A phenylalanine sits one residue from the end of the target's chain, on a helix that also displays leucine and methionine side chains. The target is a PemK/MazF family toxin from a type II toxin-antitoxin system of Clostridium perfringens, and the binder is a nanobody. Every structure here is computed, and every verdict on binding is a prediction drawn from a modeled interface.

Target sequence: MARKIDTRFKRGDVLLIDLGQEVKGSEQKGKRPCVVISNNRGNGFSPVLTVLSITSQQKAAIPTHVEIEKSLENGLTYDKSLVLAEQVRTISKERVIRKFGTLSEDDMQKVDKAIMKSLFN

Starting nanobody: DVQLVESGGGLVHPGGSLRLSCAASGRTSSIFFMGWFRQAPGKDREFVAAISWDDGSTYYADSVQGRFTISRDNDKNSVYLQMNSLKPEDTAVYYCAAISAAKRLSPPALLGYWGRGTQVTVSS

The predicted pose of the binder on its target:
Amino acid sequence: MARKIDTRFKRGDVLLIDLGQEVKGSEQKGKRPCVVISNNRGNGFSPVLTVLSITSQQKAAIPTHVEIEKSLENGLTYDKSLVLAEQVRTISKERVIRKFGTLSEDDMQKVDKAIMKSLFN
Amino acid sequence: DVQLVESGGGLVHPGGSLRLSCAASGRTSSIFFMGWFRQAPGKDREFVAAISWDDGSTYYADSVQGRFTISRDNDKNSVYLQMNSLKPEDTAVYYCAAISAAKRLSPPALLGYWGRGTQVTVSS
């Protein structure tokens, strides 16, 4: 059986995702912007995505929080948002509501560095 | 599980070159990054270089920028660190590292893996 490549999602895409109201603990819930960090081979063939949460809330400046300014390219609406590299989720593609845009190469490099800091401190 | 095997360390004079290799095996399909860290005597482990498994983007510590080049061979699940213009300050144990997504939907969602390290010594 030939597998159909799903081209909707790429690494760096900013998506509105429904995390639901039944998420346990104090983690993010509800409808949230998230950035795709899973590799594009997985994004084409897997029913799931790996994402990081994005928030407009002020948070302490720590190495795993990446400040992103809004742009036409990324589709974010608040002047400044934070990508939370410590808040990794694996979610079903069925939870994606829509795509806002895509992070710039420069912003995505900052996110990649924050992911490394999150795991290696 | 991902296993990482380093090779290519050794002794070299200042100004010389070495090429480190790291081969990944096991569950490699979820790897985001592979790269190198180093630990000099009496110092904390520090980042050296990394390469994104998806698009090949490279990242370097300031202290090695322009002298070290990271590259990959996706067919062999391997990364290489070409180290040129070596200085005594580059002396360290160099560790291969990989970051992958966990296959399960429970924490932790990302997993870090380390190799055993290879000694690089730059001595006049």
């Amino acid at each position: 059986m030939a597998r159909k490549i799903d081209t909707r999602f790429k690494r760096g895409d900013v998506l509105l995702i429904d995390l639901g109201q039944e998420v346990k603990g104090s983690e993010q819930k509800g409808k949230r912007p998230c950035v795709v960090i899973s590799n594009n081979r997985g994004n084409g063939f897997s029913p799931v995505l790996t994402v990081l949460s994005i928030t407009s809330q002020q948070k302490a400046a720590i190495p795993t929080h990446v400040e992103i300014e809004k742009s036409l390219e990324n589709g974010l609406t608040y002047d400044k948002s934070l990508v939370l590299a410590e808040q990794v989720r694996t979610i079903s593609k069925e939870r994606v509501i829509r795509k806002f845009g895509t992070l710039s190469e420069d912003d995505m490099q900052k996110v990649d560095k924050a992911i490394m800091k999150s795991l290696f401190n | 599980d991902v296993q990482l095997v380093e090779s290519g360390g050794g002794l070299v004079h200042p100004g010389g070159s070495l090429r480190l290799s790291c081969a990944a095996s096991g569950r490699t399909s979820s790897i985001f990054f592979m790269g190198w860290f180093r630990q000099a005597p009496g110092k904390d482990r520090e980042f050296v270089a990394a390469i994104s498994w998806d698009d090949g983007s490279t990242y370097y510590a300031d202290s090695v920028q322009g002298r070290f080049t990271i590259s990959r061979d996706n067919d062999k699940n391997s990364v290489y660190l070409q180290m040129n213009s070596l200085k005594p300050e580059d002396t360290a144990v160099y560790y291969c590292a990989a970051i992958s997504a966990a296959k399960r939907l429970s924490p932790p969602a990302l997993l870090g893996y380390w190799g055993r390290g290879t000694q690089v010594t730059v001595s006049s």

Residues are numbered sequentially along each chain, without an antibody numbering scheme. That phenylalanine is the target's Phe120, and the site runs from its helix across several strands to a polar stretch from Ser38 to Arg41. Each round is compared with the reference, the best design so far.

## Round 1: Ser29 and Leu110

What happens if the binder's Ser29 goes to Ala in CDR1 and Leu110 to Pro in CDR3? The pair is predicted to be damaging. In the reference, Ser29 makes a backbone hydrogen bond with the target's Arg41, and Leu110 lies against its Val88 and Leu119. The variant has no reliable pose, so its contacts are unknown. Proline shortens the side chain and constrains the backbone, but either mutation could be responsible.

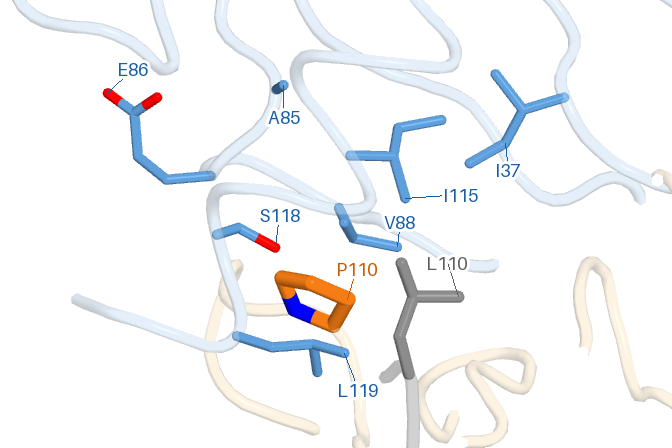
Leu110 to Pro, with the old side chain in gray, the new in orange, and target residues including Ile37, Val88 and Leu119 in blue. In every panel, a dashed line is a polar contact in that particular model; the text follows the consensus of the predictions, so the two can differ.

## Round 2: Leu105

How does Leu105 to Ser fare in CDR3? By the model, this nanobody is less likely to bind. The leucine rests on Thr90 in a target strand. The variant cannot be placed with confidence, but a small polar serine would plausibly leave that surface uncovered.

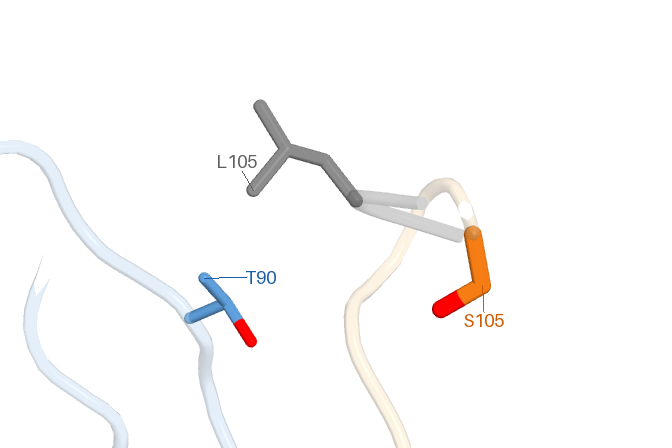
Leu105 to Ser beside the target's Thr90, with the variant laid onto the earlier design's pose.

## Round 3: Asp54

What about Asp54 to Ser in CDR2? The prediction is that it is damaging. The aspartate nestles against the target's Asn39 and Asn40, hydrogen bonding to Asn40, including its backbone. Serine is shorter and uncharged and may be unable to reproduce this arrangement, though the uncertain pose leaves that an inference.

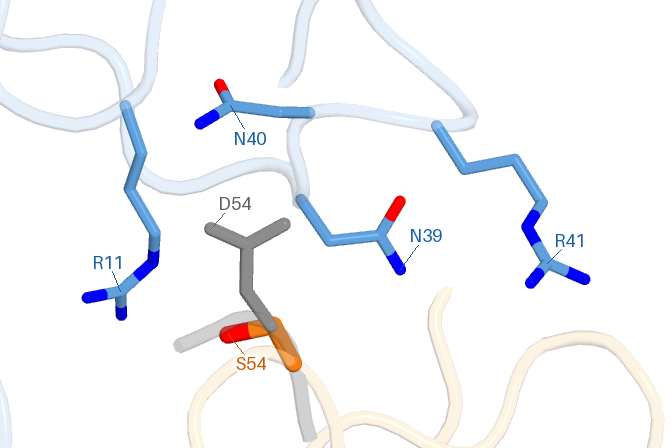
Asp54 to Ser near the target's Arg11, Asn39, Asn40 and Arg41.

## Round 4: Ser29 and Asp54

Suppose we take Ser29 to Thr and Asp54 to Thr: what follows? Binding becomes less likely, by the model, and no dependable pose emerges. Both binder positions ordinarily hydrogen bond to the polar stretch, at Arg41 and Asn40 respectively. Threonine adds a branch near the backbone and, at position 54, removes a carboxylate. We cannot separate the two effects.

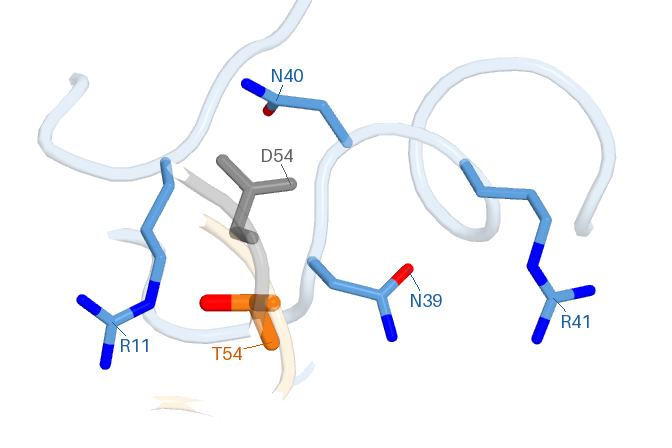
Asp54 to Thr, shown with the target's Arg11, Asn39, Asn40 and Arg41.

## Round 5: Ile31 and Leu110

Where do Ile31 to Met in CDR1 and Leu110 to Ile in CDR3 take us? Together they are predicted to be damaging. Ile31 only grazes the target's Asn39, while Leu110 covers Val88 and Leu119. Both mutations keep a hydrophobic side chain, so shape may matter, but without a trustworthy pose the contacts offer no explanation.

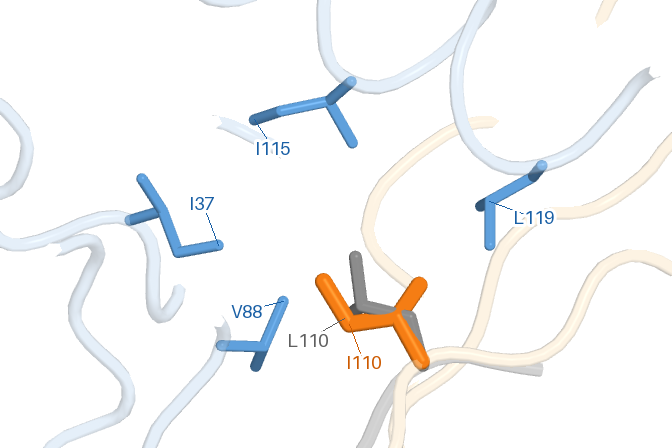
Leu110 to Ile among the target's Ile37, Val88, Ile115 and Leu119.

## Round 6: Phe33

What does Phe33 to Ala do in CDR1? The model makes this variant less likely to bind. The ring lies against Asp112 on the target's helix, and alanine leaves only a methyl group in its place. Lost surface contact is a reasonable guess, although the new pose is unresolved.

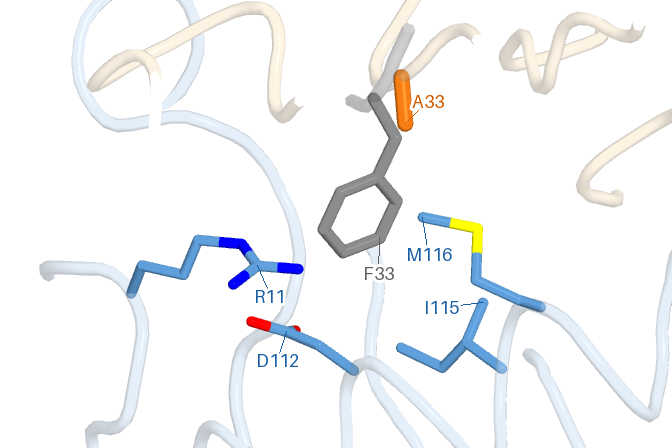
Phe33 to Ala facing the target's Arg11, Asp112, Ile115 and Met116.

## Round 7: Phe32

Next door, what comes of Phe32 to Tyr? It is predicted to be damaging. The phenylalanine contacts the target's Ile37, Ser38 and Thr50. Tyrosine lengthens the ring with a hydroxyl that needs room and a polar partner. Space may be short here, but the model gives no firm placement to check.

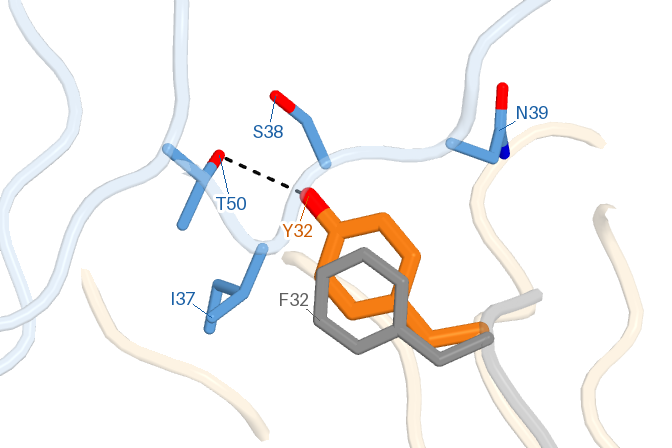
Phe32 to Tyr beside the target's Ile37, Ser38, Asn39 and Thr50.

## Round 8: Phe33 and Ala101

How do Phe33 to Tyr in CDR1 and Ala101 to Asp in CDR3 work out? The double mutant is less likely to bind, by the model, and its pose is uncertain. Phe33 meets the target's Asp112, and Ala101 just brushes Thr50. Burying a new hydroxyl or a new charge could be costly, and this round cannot tell us which matters.

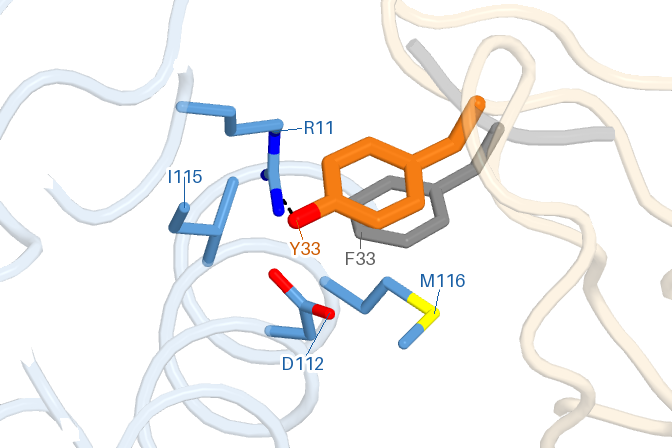
Phe33 to Tyr with the target's Arg11, Asp112, Ile115 and Met116.

## Round 9: Phe32

What happens with Phe32 to Ile? This mutation is predicted to be strongly advantageous, and the variant becomes the reference. Of the ring's partners on the target, Ile37, Ser38 and Thr50, isoleucine keeps only Ser38. The gains appear elsewhere: the binder's Ser29 makes a backbone hydrogen bond with Asn39, Phe33 reaches Ile115, and Leu105 reaches Ile91.

A smaller side chain may let the whole nanobody settle more closely, which would also fit the result with the larger tyrosine. A residue can touch less while its neighbors touch more.

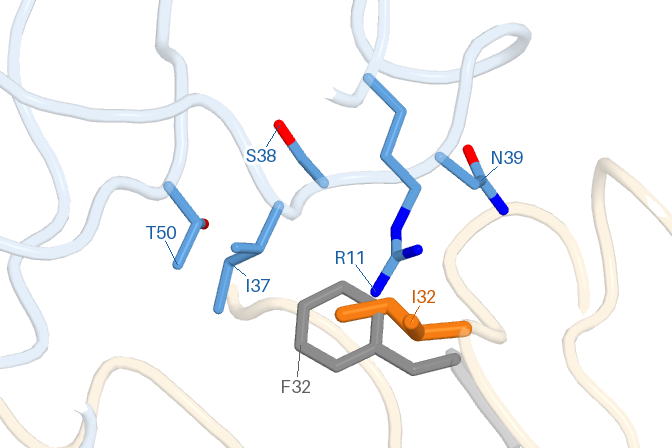
Phe32 to Ile near the target's Ile37, Ser38, Asn39 and Thr50.

## Round 10: Asp54 and Leu110

On this reference, what do Asp54 to Glu and Leu110 to Ile bring? The design is much less likely to bind, by the model. Glutamate keeps the hydrogen bonds to the target's Asn40, but trades contact with Asn39 for Arg11. Isoleucine keeps Val88 and Leu119, but loses Ile37, which Leu110 now reaches. These modest shifts suggest a close fit, though they do not fully explain so large a drop or assign it to either mutation.

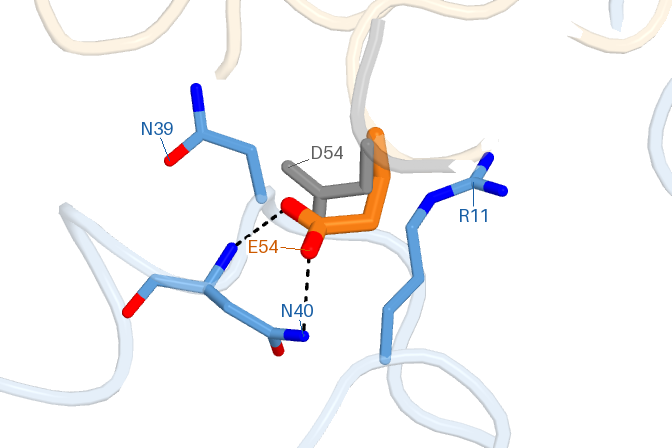
Asp54 to Glu alongside the target's Arg11, Asn39 and Asn40.

## Round 11: Ala97

What about Ala97 to Val, at the base of CDR3? It is predicted to be tolerated, with little change, and is not carried forward. Alanine only skims the target's Phe120 in the current reference, whereas valine sits against it, and the binder's Ile32 also picks up Asn39. There seems to be room for valine, but added contact need not mean added benefit.

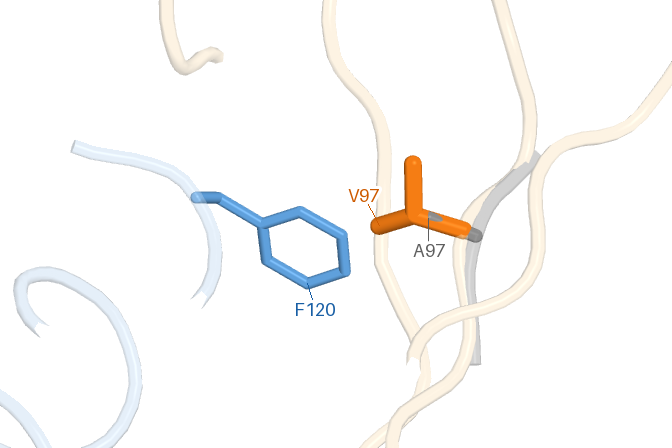
Ala97 to Val next to the target's Phe120.

## Round 12: Asp55 and Gly112

What follows from Asp55 to Ser in CDR2 and Gly112 to Ile in CDR3? By the model, binding is more likely, and both mutations enter the reference. Position 55 has no lasting contact with the target before or after. Gly112 has none either, but isoleucine there lies against the target's Leu119 and Phe120. Meanwhile, the binder's Ile31 loses a backbone hydrogen bond with Asn39.

Covering more hydrophobic surface is the natural explanation, yet removing the charge at position 55 may contribute too.

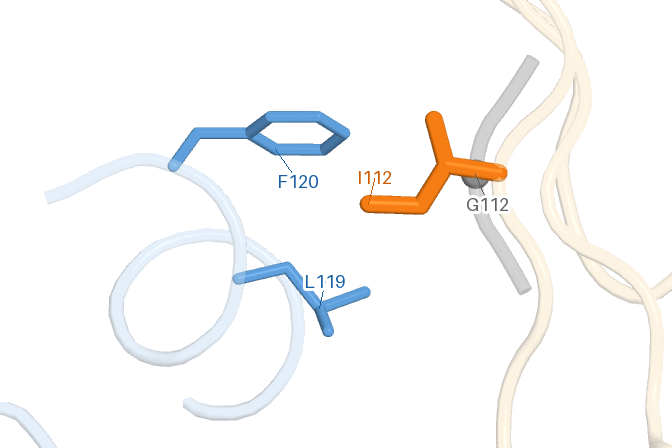
Gly112 to Ile with the target's Leu119 and Phe120.

## Round 13: Ser52 and Leu105

How do Ser52 to Val in CDR2 and Leu105 to Gly in CDR3 compare? The combination is predicted to be damaging. Valine turns serine's glancing contacts with the target's Arg11 and Asp112 into packing against Asp112. Glycine gives up Ile91 and hardly reaches Thr90.

Elsewhere, Ile31 regains its bond with Asn39, but the binder's Ala50 loses Met116, Ala101 loses Ser38, and Ser57 loses a hydrogen bond to Gln109. The result agrees with round 2 in suggesting that position 105 needs bulk, although valine may share the cost.

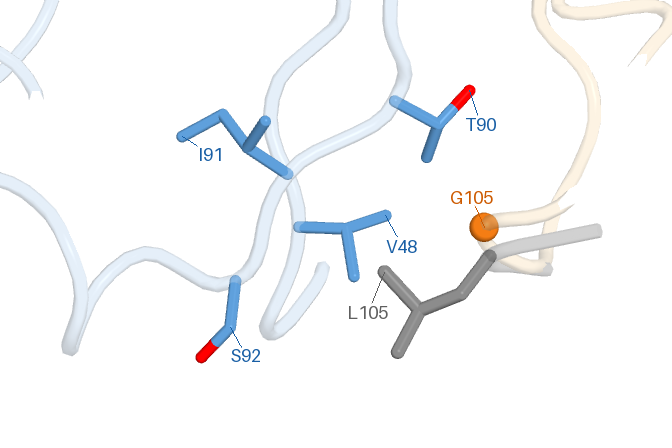
Leu105 to Gly near the target's Val48, Thr90, Ile91 and Ser92.

## Round 14: Ile31 and Asp54

What if we take Ile31 to Thr and Asp54 to Asn? This design is less likely to bind, by the model. Thr31 forms a backbone hydrogen bond with the target's Asn39, which isoleucine only grazes. Asn54 keeps the bond to the backbone of Asn40 and meets Arg11, but loses the other Asn40 bond and the packing against both asparagines. The binder's Leu110 also slips off Ile37.

Asparagine is about the size of aspartate, so the carboxylate itself may matter, though the mutations are not tested apart.

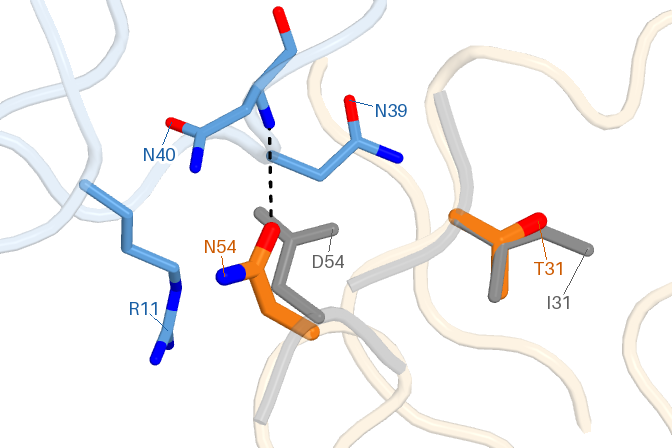
Asp54 to Asn and Ile31 to Thr, with the target's Arg11, Asn39 and Asn40.

## Round 15: Asp54 and Ser57

Within CDR2, what do Asp54 to Tyr and Ser57 to Tyr do? They are predicted to be severely damaging. Tyr54 loses the hydrogen bonds to the target's Asn40 and only brushes Asn39 and Arg41. Tyr57 replaces serine's bond to Gln109 with one to the target's Glu105, and lies against both residues.

The binder's Phe33 and Ile99 gain Met116 and Ile31 bonds with Asn39, while Tyr59 loses Met116 and Leu110 loses Ile37. The rings may displace the loop, and the new contacts apparently do not make up for those lost.

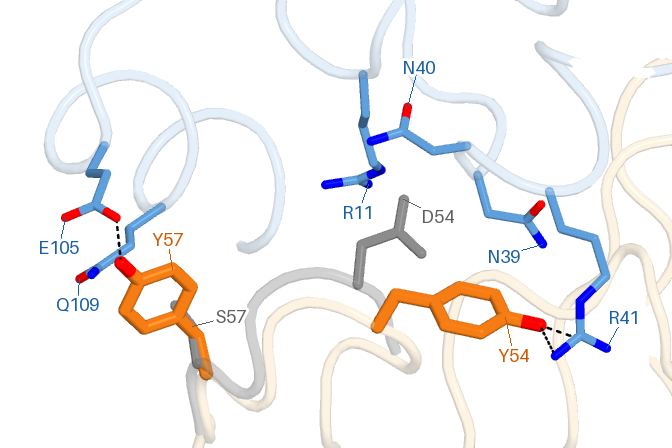
Asp54 to Tyr and Ser57 to Tyr, with target residues including Asn39, Asn40, Arg41, Glu105 and Gln109.

## Round 16: Ser52

How does Ser52 to Ala fare? The model predicts that it is tolerated, leaving things about level, and the reference stands. Serine lightly touches the target's Arg11 and Asp112, and alanine keeps only the faint contact with Asp112. The hydroxyl appears to contribute little.

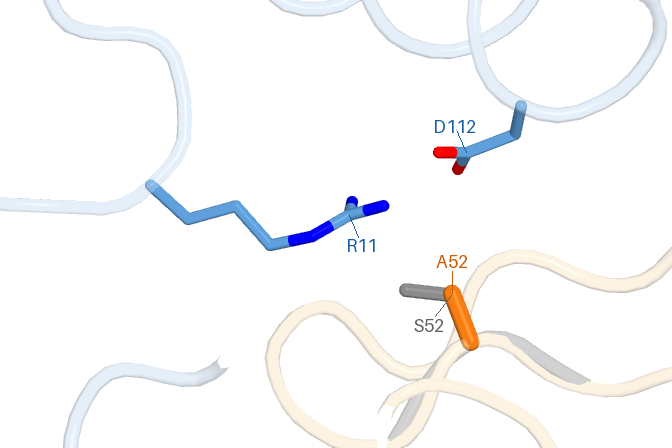
Ser52 to Ala beside the target's Arg11 and Asp112.

## What the target asks of a binder

The best design comes from round 12 and carries Phe32 to Ile, Asp55 to Ser and Gly112 to Ile. It is far more likely to bind than the start, by the model, and its interface is predicted with confidence.

Final nanobody: DVQLVESGGGLVHPGGSLRLSCAASGRTSSIIFMGWFRQAPGKDREFVAAISWDSGSTYYADSVQGRFTISRDNDKNSVYLQMNSLKPEDTAVYYCAAISAAKRLSPPALLIYWGRGTQVTVSS

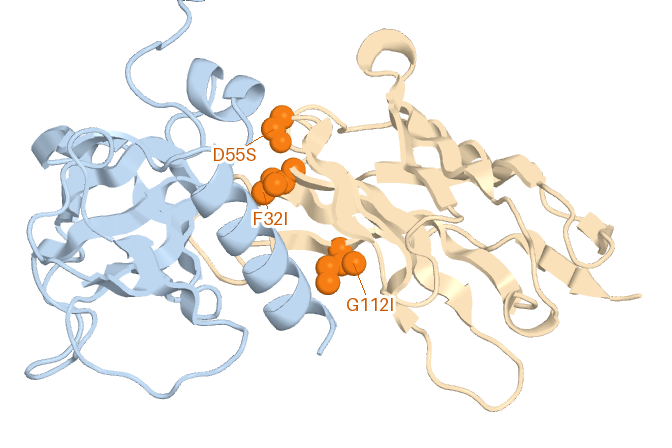
The final complex, with the target in pale blue, the binder in pale orange and the side chains that differ from the start as orange spheres.

The predictions favor hydrophobic cover for the target's Leu119 and Phe120, supplied by the binder's Phe37, Ile99, Leu110, Ile112 and Trp114. They favor leucine at binder position 105 against Thr90 and Ile91, and phenylalanine at 33 against Asp112 and Ile115. At position 32, isoleucine is preferred to either ring tried, the clearest gain from a single mutation.

On the polar side, they favor Asp54 bonded to the target's Asn40: every design replacing it falls behind, although only serine is tested alone. The best design also holds the target's Gln109 through Ser57 and its Asp112 through Tyr59. Valine at 97 and alanine at 52 make little difference.

The predictions discourage small side chains at 33 and 105, tyrosine at 32, and replacing Asp54. On the weaker evidence of paired mutations, they also discourage replacing Ser29 or Leu110.